# Substitutions in a nanobody against a TlpA family reductase

The target is a TlpA family protein disulfide reductase from Gammaproteobacteria.

Target sequence: MNRLLRPVVPMLLFACCVAQPVVAEPADFTLQDLSGKPVSLSDFRGRWVVVNFWASWCSPCVREIPELVTFQSNHPDVRVIGINFEEGSARDAAEFLRPFAVNFPNLKIGSMPLAPFEPLEGLPTTAIVDPDGEMVERYLGPMNAANLAATLARHADRSGGPE

Starting nanobody, numbered sequentially along the chain: QVQLQESGGGLVQAGGSLRLSCTTSGLTFRNYVLSWFRQAPGEEREFVGAIITGGGRTDYADSVKGRFTISRDNAKNTFYLQMNSLKTEDTAVYYCAARELESVVFFGNPEYWGQGTQVTVSS

Structure prediction before any mutation:
Amino acid sequence: MNRLLRPVVPMLLFACCVAQPVVAEPADFTLQDLSGKPVSLSDFRGRWVVVNFWASWCSPCVREIPELVTFQSNHPDVRVIGINFEEGSARDAAEFLRPFAVNFPNLKIGSMPLAPFEPLEGLPTTAIVDPDGEMVERYLGPMNAANLAATLARHADRSGGPE
Amino acid sequence: QVQLQESGGGLVQAGGSLRLSCTTSGLTFRNYVLSWFRQAPGEEREFVGAIITGGGRTDYADSVKGRFTISRDNAKNTFYLQMNSLKTEDTAVYYCAARELESVVFFGNPEYWGQGTQVTVSS
């Protein structure tokens, strides 16, 4: 009767290594960058993507821009994408960004809501998209570079993927 | 000073249409959430709809979706509520309101209010 206790631990480890659920609807959109070139979220499959919704009238968005520049510099394997979420031209957004020397693409919001990211409750809004195109987090409010890095590390550890 | 004034209220038959105007001064539409509220007798003031900066995003109460449309004319410092397929339950005092977009959230308590305009829908 003492021989039935042997296999418990190895079976639990195999269960923990089962493949993650397949996302039913990978996130995608195609928007123009500030020069009018089309950019698709699906162009970045295989990478972690940080999607940041911002506007020039949004003071906390503007304060966050240098933190996003720092984050992108320190994480070249991650893609930061800014989405200018305001009325006005792509030219106006590009002129606004010039003094910030941004090192990531910025796209102009279109007329079609971007599922699953919208509706937004406010700005700035930052979404984390995994390498398979699944939105794994959406955060309202400014982030600094360190908090953003910690957030990505937490999701990467859960998925078992490389950072 | 931010000031808002509604106009265009009145009596209309059920199924009819009416357009309300809100004339504004002292604000820039790029920096504000512009909204409409209504209050029926004995009821609390309720949200009707708003227009948010960013590609023409709008939000409406479920009771008015598909019937009411918010628009604006920046040159006239005016925004509108187009009300179609009016029902007797749409009878209320309608208020325009504004909130500055320096907050993190789009929707919150408006800072500025108009005086209200009566809309009466008869059967």

All structures and outcomes here are computed predictions, and none has been tested by experiment.

## 1. F106->R

The CDR3 substitution F106->R greatly reduces predicted binding. In the starting design, the ring lies against target F85 and the L120 to L123 stretch, while its backbone hydrogen-bonds to that of target E121. With arginine the nanobody has no reliable placement, probably because a charged group suits this largely nonpolar site poorly.

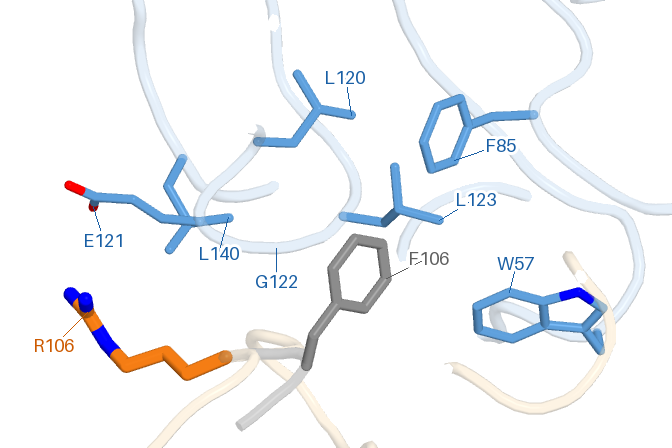
F106->R, with the old side chain gray, the new one orange, and target W57, F85, L120 to L123 and L140 blue. Dashes in these pictures mark polar contacts in a single prediction; the text goes by what most predictions agree on, which may be fewer bonds.

## 2. N31->K

With N31->K in CDR1, predicted binding is essentially unchanged, and the substitution is not kept. The asparagine only grazes target W57, and lysine finds no lasting partner. Binder R30 gains a backbone hydrogen bond to W57, without evident benefit.

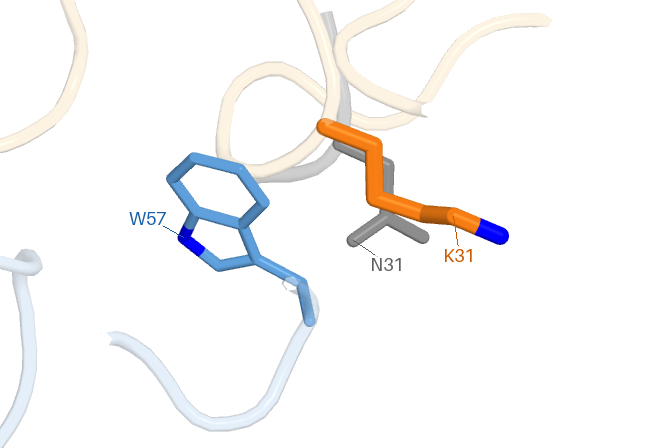
N31->K beside target W57.

## 3. G55->V

The CDR2 variant G55->V outperforms the starting design in silico and becomes the parent sequence. Glycine only skims target E86 and I109 to S111, whereas valine rests against target F85. Binder G54 also gains a backbone hydrogen bond with target E87, although binder R30 loses its bond to the E87 backbone and binder R57 loses those to target S111 and M112. The new nonpolar contact and backbone pairing seem to outweigh these losses.

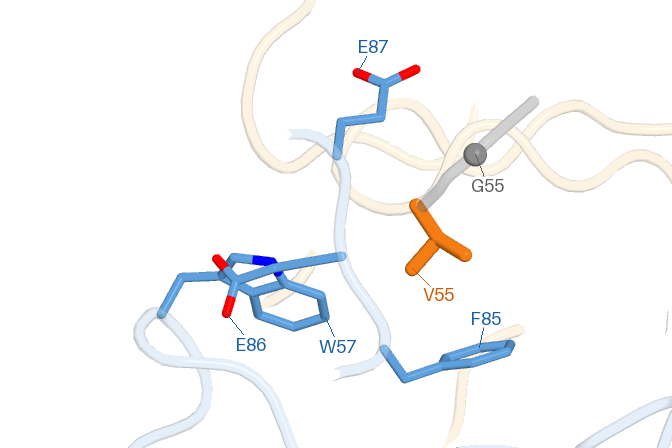
G55->V near target W57, F85, E86 and E87, with the old binder superposed on the new pose.

## 4. G54->N, G56->D and V104->L

Combining G54->N and G56->D in CDR2 with V104->L in CDR3 gives a variant predicted to bind much more weakly. In the parent sequence, G54 pairs with the backbone of target E87, and G56 brushes the same residue. V104 sits against target P60, L123 and L140, sharing a backbone hydrogen bond with L123. No credible complex emerges for the variant. Aspartate near E87 could be repelled, or the larger side chains could crowd the backbone pairings, but no single substitution can be blamed.

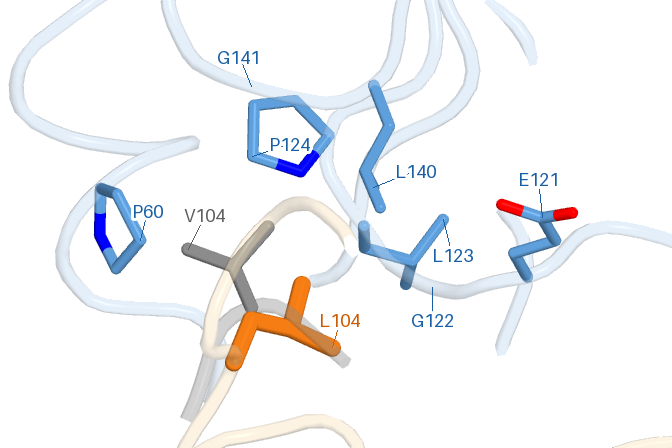
V104->L among target P60, E121 to P124, L140 and G141.

## 5. R57->N

Predicted binding falls sharply with R57->N in CDR2. Arginine lies against target F85, hydrogen-bonds to the G110 backbone and forms a salt bridge with E118. Asparagine, short and neutral, presumably cannot span these target partners, and the binding mode becomes uncertain.

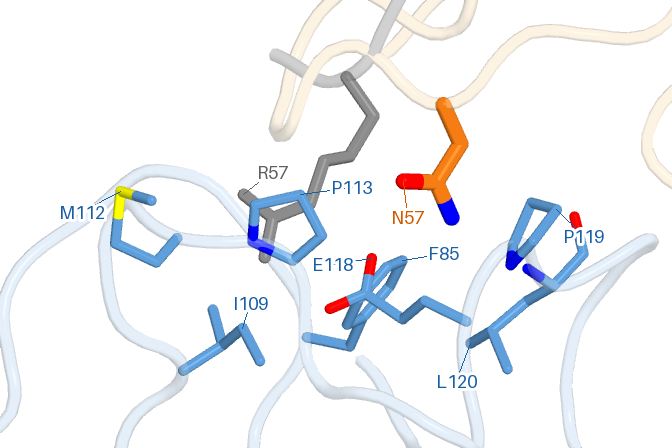
R57->N with target F85, I109, M112 and E118 among the surrounding residues.

## 6. V105->R

V105->R in CDR3 improves predicted binding and is carried forward. Valine makes only glancing contact with target E121, G122 and L140. Arginine forms a salt bridge with E121 and settles against L140. Its charged tip and long aliphatic stem appear well matched to a spot where an acid adjoins a hydrophobic residue.

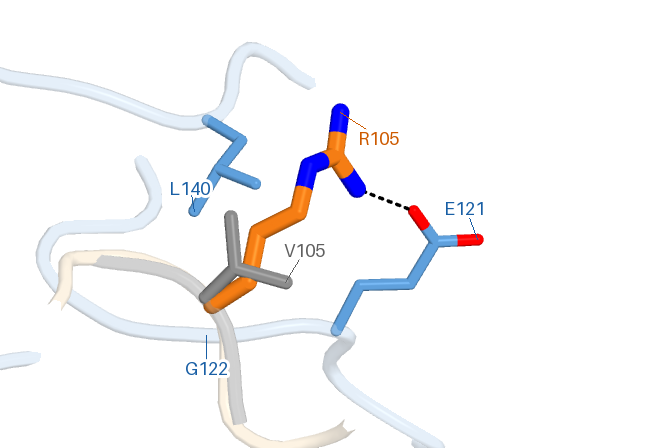
V105->R beside target E121, G122 and L140.

## 7. R57->Q

The R57->Q variant underperforms the parent sequence in silico by a wide margin. It gives up the CDR2 arginine that engages target F85, G110 and E118, and has no well-defined position on the target. Glutamine is longer than asparagine but still neutral, which suggests that a little more reach cannot replace the salt bridge.

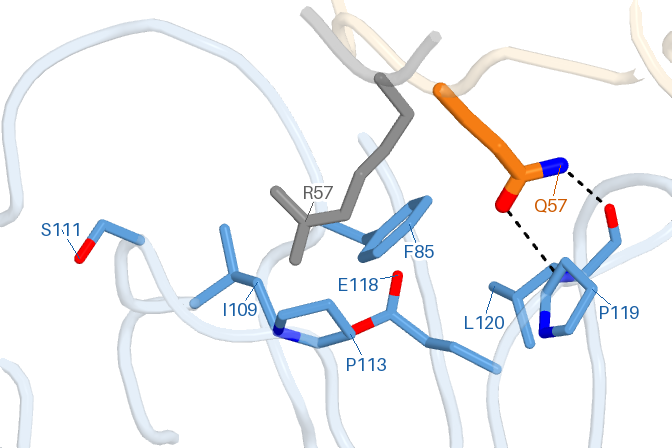
R57->Q near target F85, I109, S111 and E118.

## 8. N31->G

N31->G leaves predicted binding about where it was, so the parent sequence stands. Neither residue holds a steady contact with the target, and this CDR1 side chain appears dispensable.

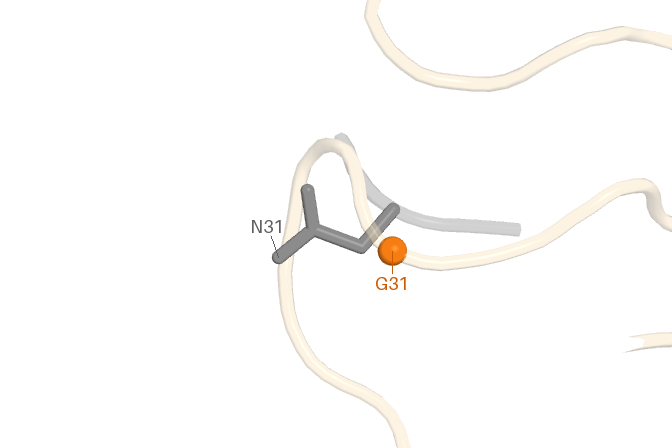
N31->G, with no target residue near enough to draw.

## 9. N31->G, R99->K and L101->P

When N31->G is joined by R99->K and L101->P in CDR3, the nanobody is predicted to bind more tightly, and all three are kept. Their own contacts explain little: G31 just reaches target W57, P101 touches it less than leucine did, and position 99 has no steady partner before or after.

The gains lie elsewhere. Binder R30 hydrogen-bonds to target S56 and forms a salt bridge with target E86, while binder R57 recovers its bond to the backbone of target S111. Glycine and proline may let the loops settle differently, but the credit belongs to the combination, and N31->G alone made no clear difference.

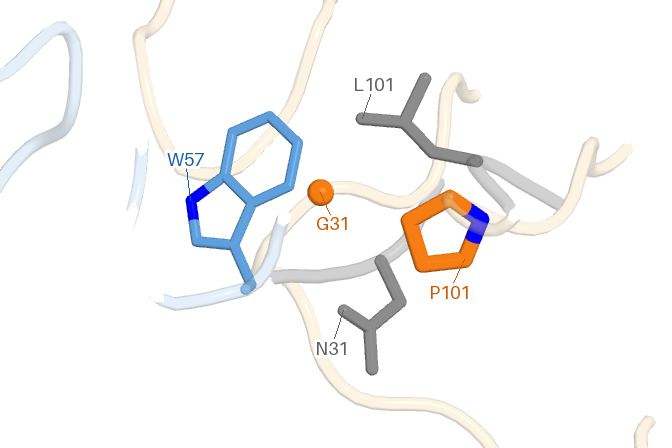
L101->P and N31->G around target W57.

## 10. G54->S, G56->F and F106->L

Predicted binding is greatly reduced by G54->S and G56->F in CDR2 together with F106->L in CDR3. S54 keeps the backbone pairing with target E87 and adds packing and a hydrogen bond to target W57. F56, like glycine, hardly meets E87. L106 retains target E121 and G122 but loses F85, L120 and L123, and the salt bridge from binder R30 to target E86 disappears. The lost hydrophobic packing is a plausible cause, though this variant does not isolate it.

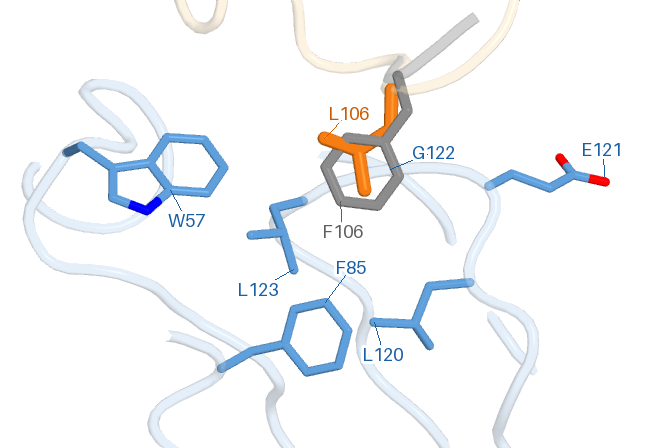
F106->L with target W57, F85 and L120 to L123.

## 11. V55->H

With V55->H in CDR2, the nanobody is predicted to bind far more weakly. The contacts do not explain this: histidine keeps valine's packing against target F85 and adds target E86, while binder E102 gains a hydrogen bond to target S59. Since valine also beats glycine, the site may prefer a compact nonpolar group.

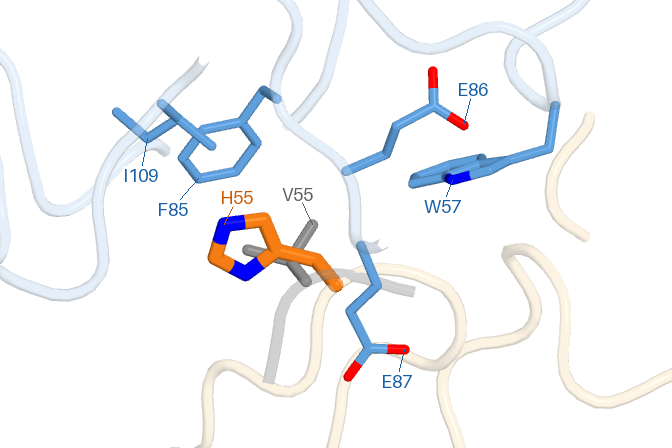
V55->H among target W57, F85, E86, E87 and I109.

## 12. R57->F

R57->F causes a large drop in predicted binding. The CDR2 arginine now contacts target F85, the S111 backbone and E118. A phenyl ring could in principle pack against F85, but it offers neither the hydrogen bond nor the charge, which may be why no convincing complex forms.

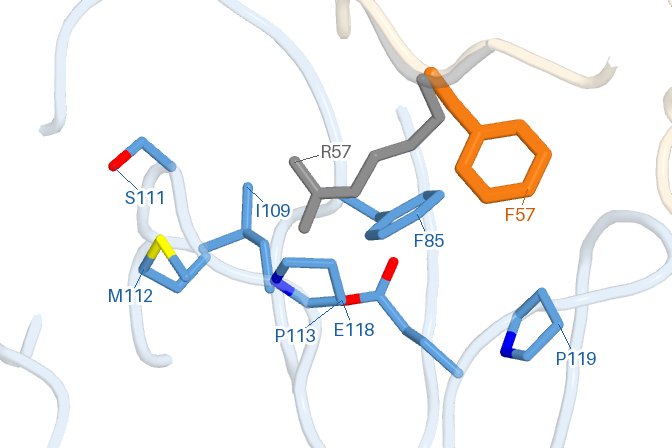
R57->F superposed on the parent pose, near target F85, I109, S111 and E118.

## 13. R57->Y

The R57->Y variant also underperforms heavily in silico. Tyrosine lies against target F85 and P119 and hydrogen-bonds to the L120 backbone, but arginine's bonds to target S111 and E118 are gone. Aromatic packing and a different hydrogen bond apparently cannot compensate for them.

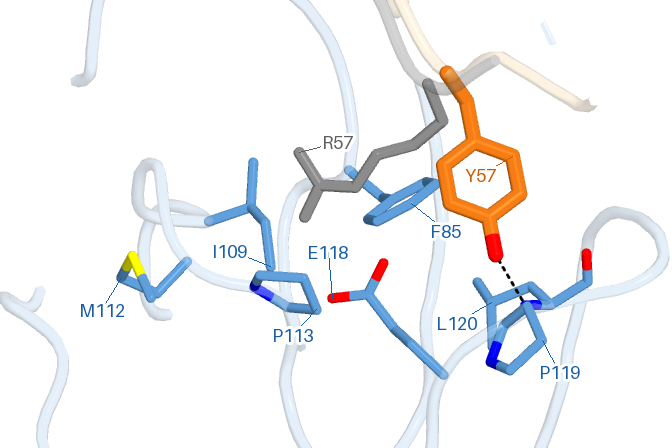
R57->Y beside target F85, E118, P119 and L120.

## 14. G54->S

On its own, G54->S in CDR2 reduces predicted binding. Serine preserves the backbone hydrogen bond with target E87 and adds contact with target W57, so the contacts give no reason for the decline. The turn may favor a backbone geometry that glycine adopts more easily.

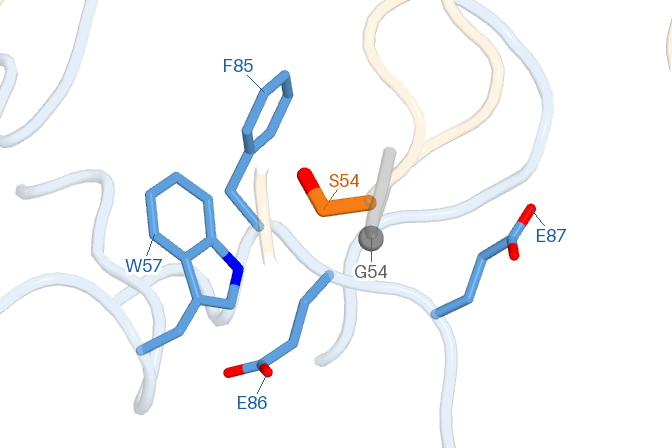
G54->S with target W57, F85, E86 and E87.

## 15. G31->V, R57->Y and F106->A

A variant with one substitution in each CDR, G31->V, R57->Y and F106->A, is predicted to bind much more weakly. G31 has only a marginal contact with target W57 to lose, but R57 supplies the salt bridge to target E118, and F106 covers target F85 and L120 to L123. The variant cannot be placed with confidence. R57->Y is already very damaging alone, and the effects of the other two cannot be separated.

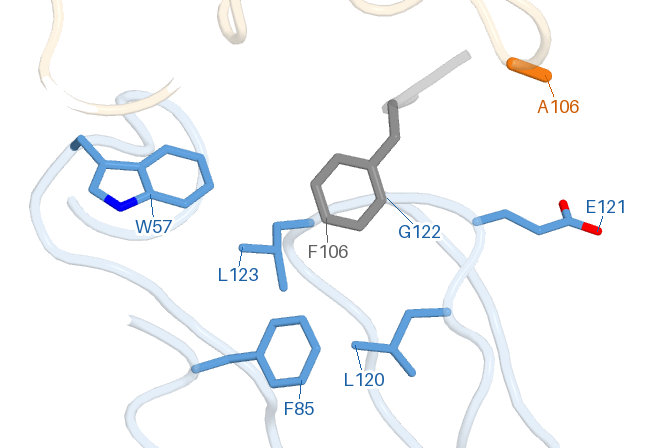
F106->A superposed on the parent pose, with target W57, F85 and L120 to L123.

## 16. F106->R

Made in the current parent sequence, F106->R again reduces predicted binding severely. Without the ring against target F85 and L120 to L123, no dependable binding mode remains. The substitutions accumulated so far evidently do not make a charge tolerable at this CDR3 position.

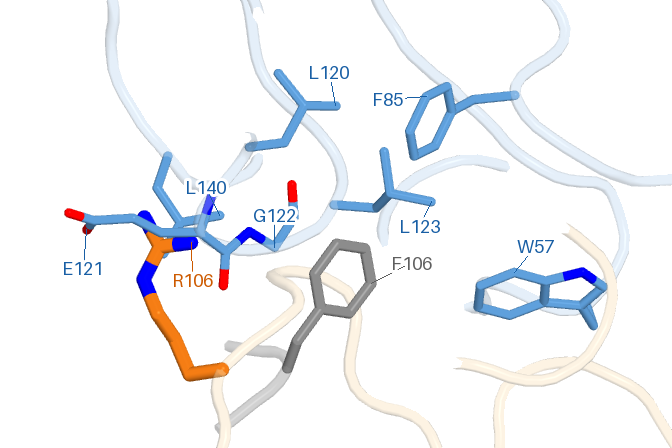
F106->R superposed on the parent pose, with target W57, F85, L120 to L123 and L140.

## 17. F106->N

In silico, F106->N falls far short of the parent sequence. A small polar amide replaces the ring that spans target F85, L120 and L123, and the nanobody's placement becomes unreliable. Asparagine is neutral, so the loss of a broad hydrophobic surface is probably the problem common to the substitutions here.

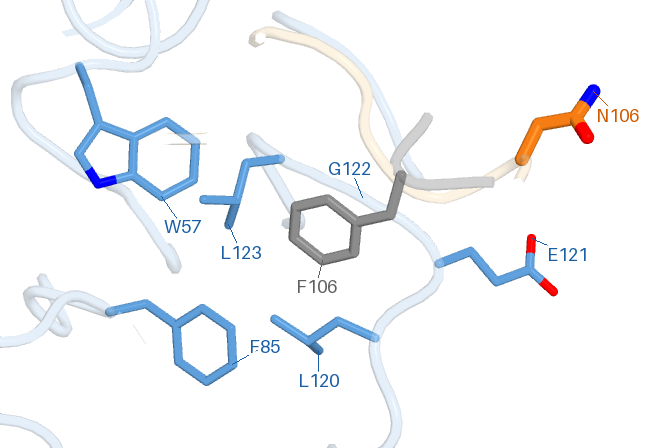
F106->N superposed on the parent pose, with target W57, F85 and L120 to L123.

## 18. E100->D

Predicted binding is improved by E100->D in CDR3, and the substitution is kept. Neither acid contacts the target steadily, but nearby binder E102 gains a hydrogen bond to target S59. The shorter side chain may act indirectly by adjusting the loop. That same bond appears with V55->H, so it does not guarantee a gain.

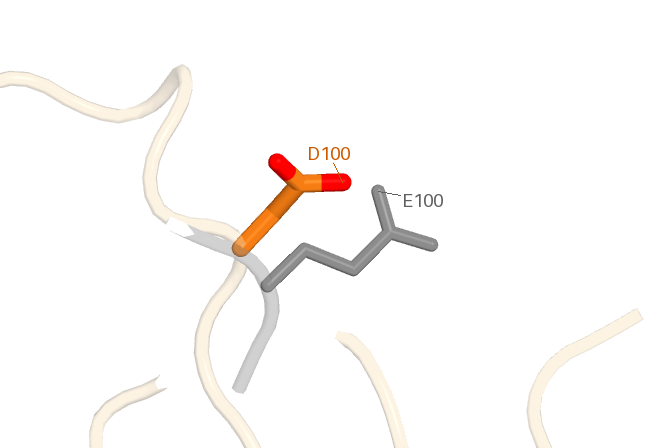
E100->D, with no target residue within drawing range.

## The resulting design and what the target favors

The best design carries N31->G, G55->V, R99->K, E100->D, L101->P and V105->R. It far outperforms the starting nanobody in silico, and its interface is confidently predicted.

Final sequence: QVQLQESGGGLVQAGGSLRLSCTTSGLTFRGYVLSWFRQAPGEEREFVGAIITGVGRTDYADSVKGRFTISRDNAKNTFYLQMNSLKTEDTAVYYCAAKDPESVRFFGNPEYWGQGTQVTVSS

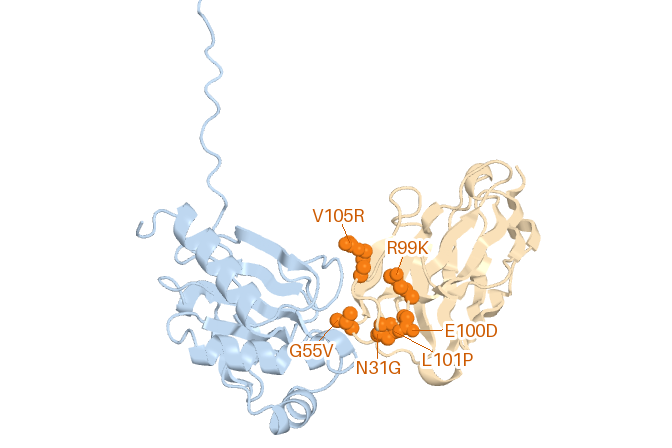
The whole final complex, with the target pale blue, the binder pale orange and side chains that differ from the start as orange spheres.

The predictions favor two binder anchors, both touching target F85. Position 106 wants phenylalanine's broad hydrophobic ring against target L120 to L123. Position 57 wants arginine, which pairs with target E118 and hydrogen-bonds to the backbone from G110 to M112. Every variant that replaces either anchor fares much worse.

Around them, complementary charges are favored: binder R30, framework R72 and R105 meet target E86, E87 and E121 respectively, and binder E102 meets target R63 and S59. Compact nonpolar side chains suit binder position 55, against target F85, and apparently 104, which rests on target L140 and pairs with the L123 backbone. Binder positions 31 and 99 to 101 make little direct contact and leave room for adjusting the loops.

The predictions argue against neutral amides or aromatics at binder position 57, smaller or polar residues at 106, histidine at 55, and replacing the glycine at 54, even where the new side chain adds contacts.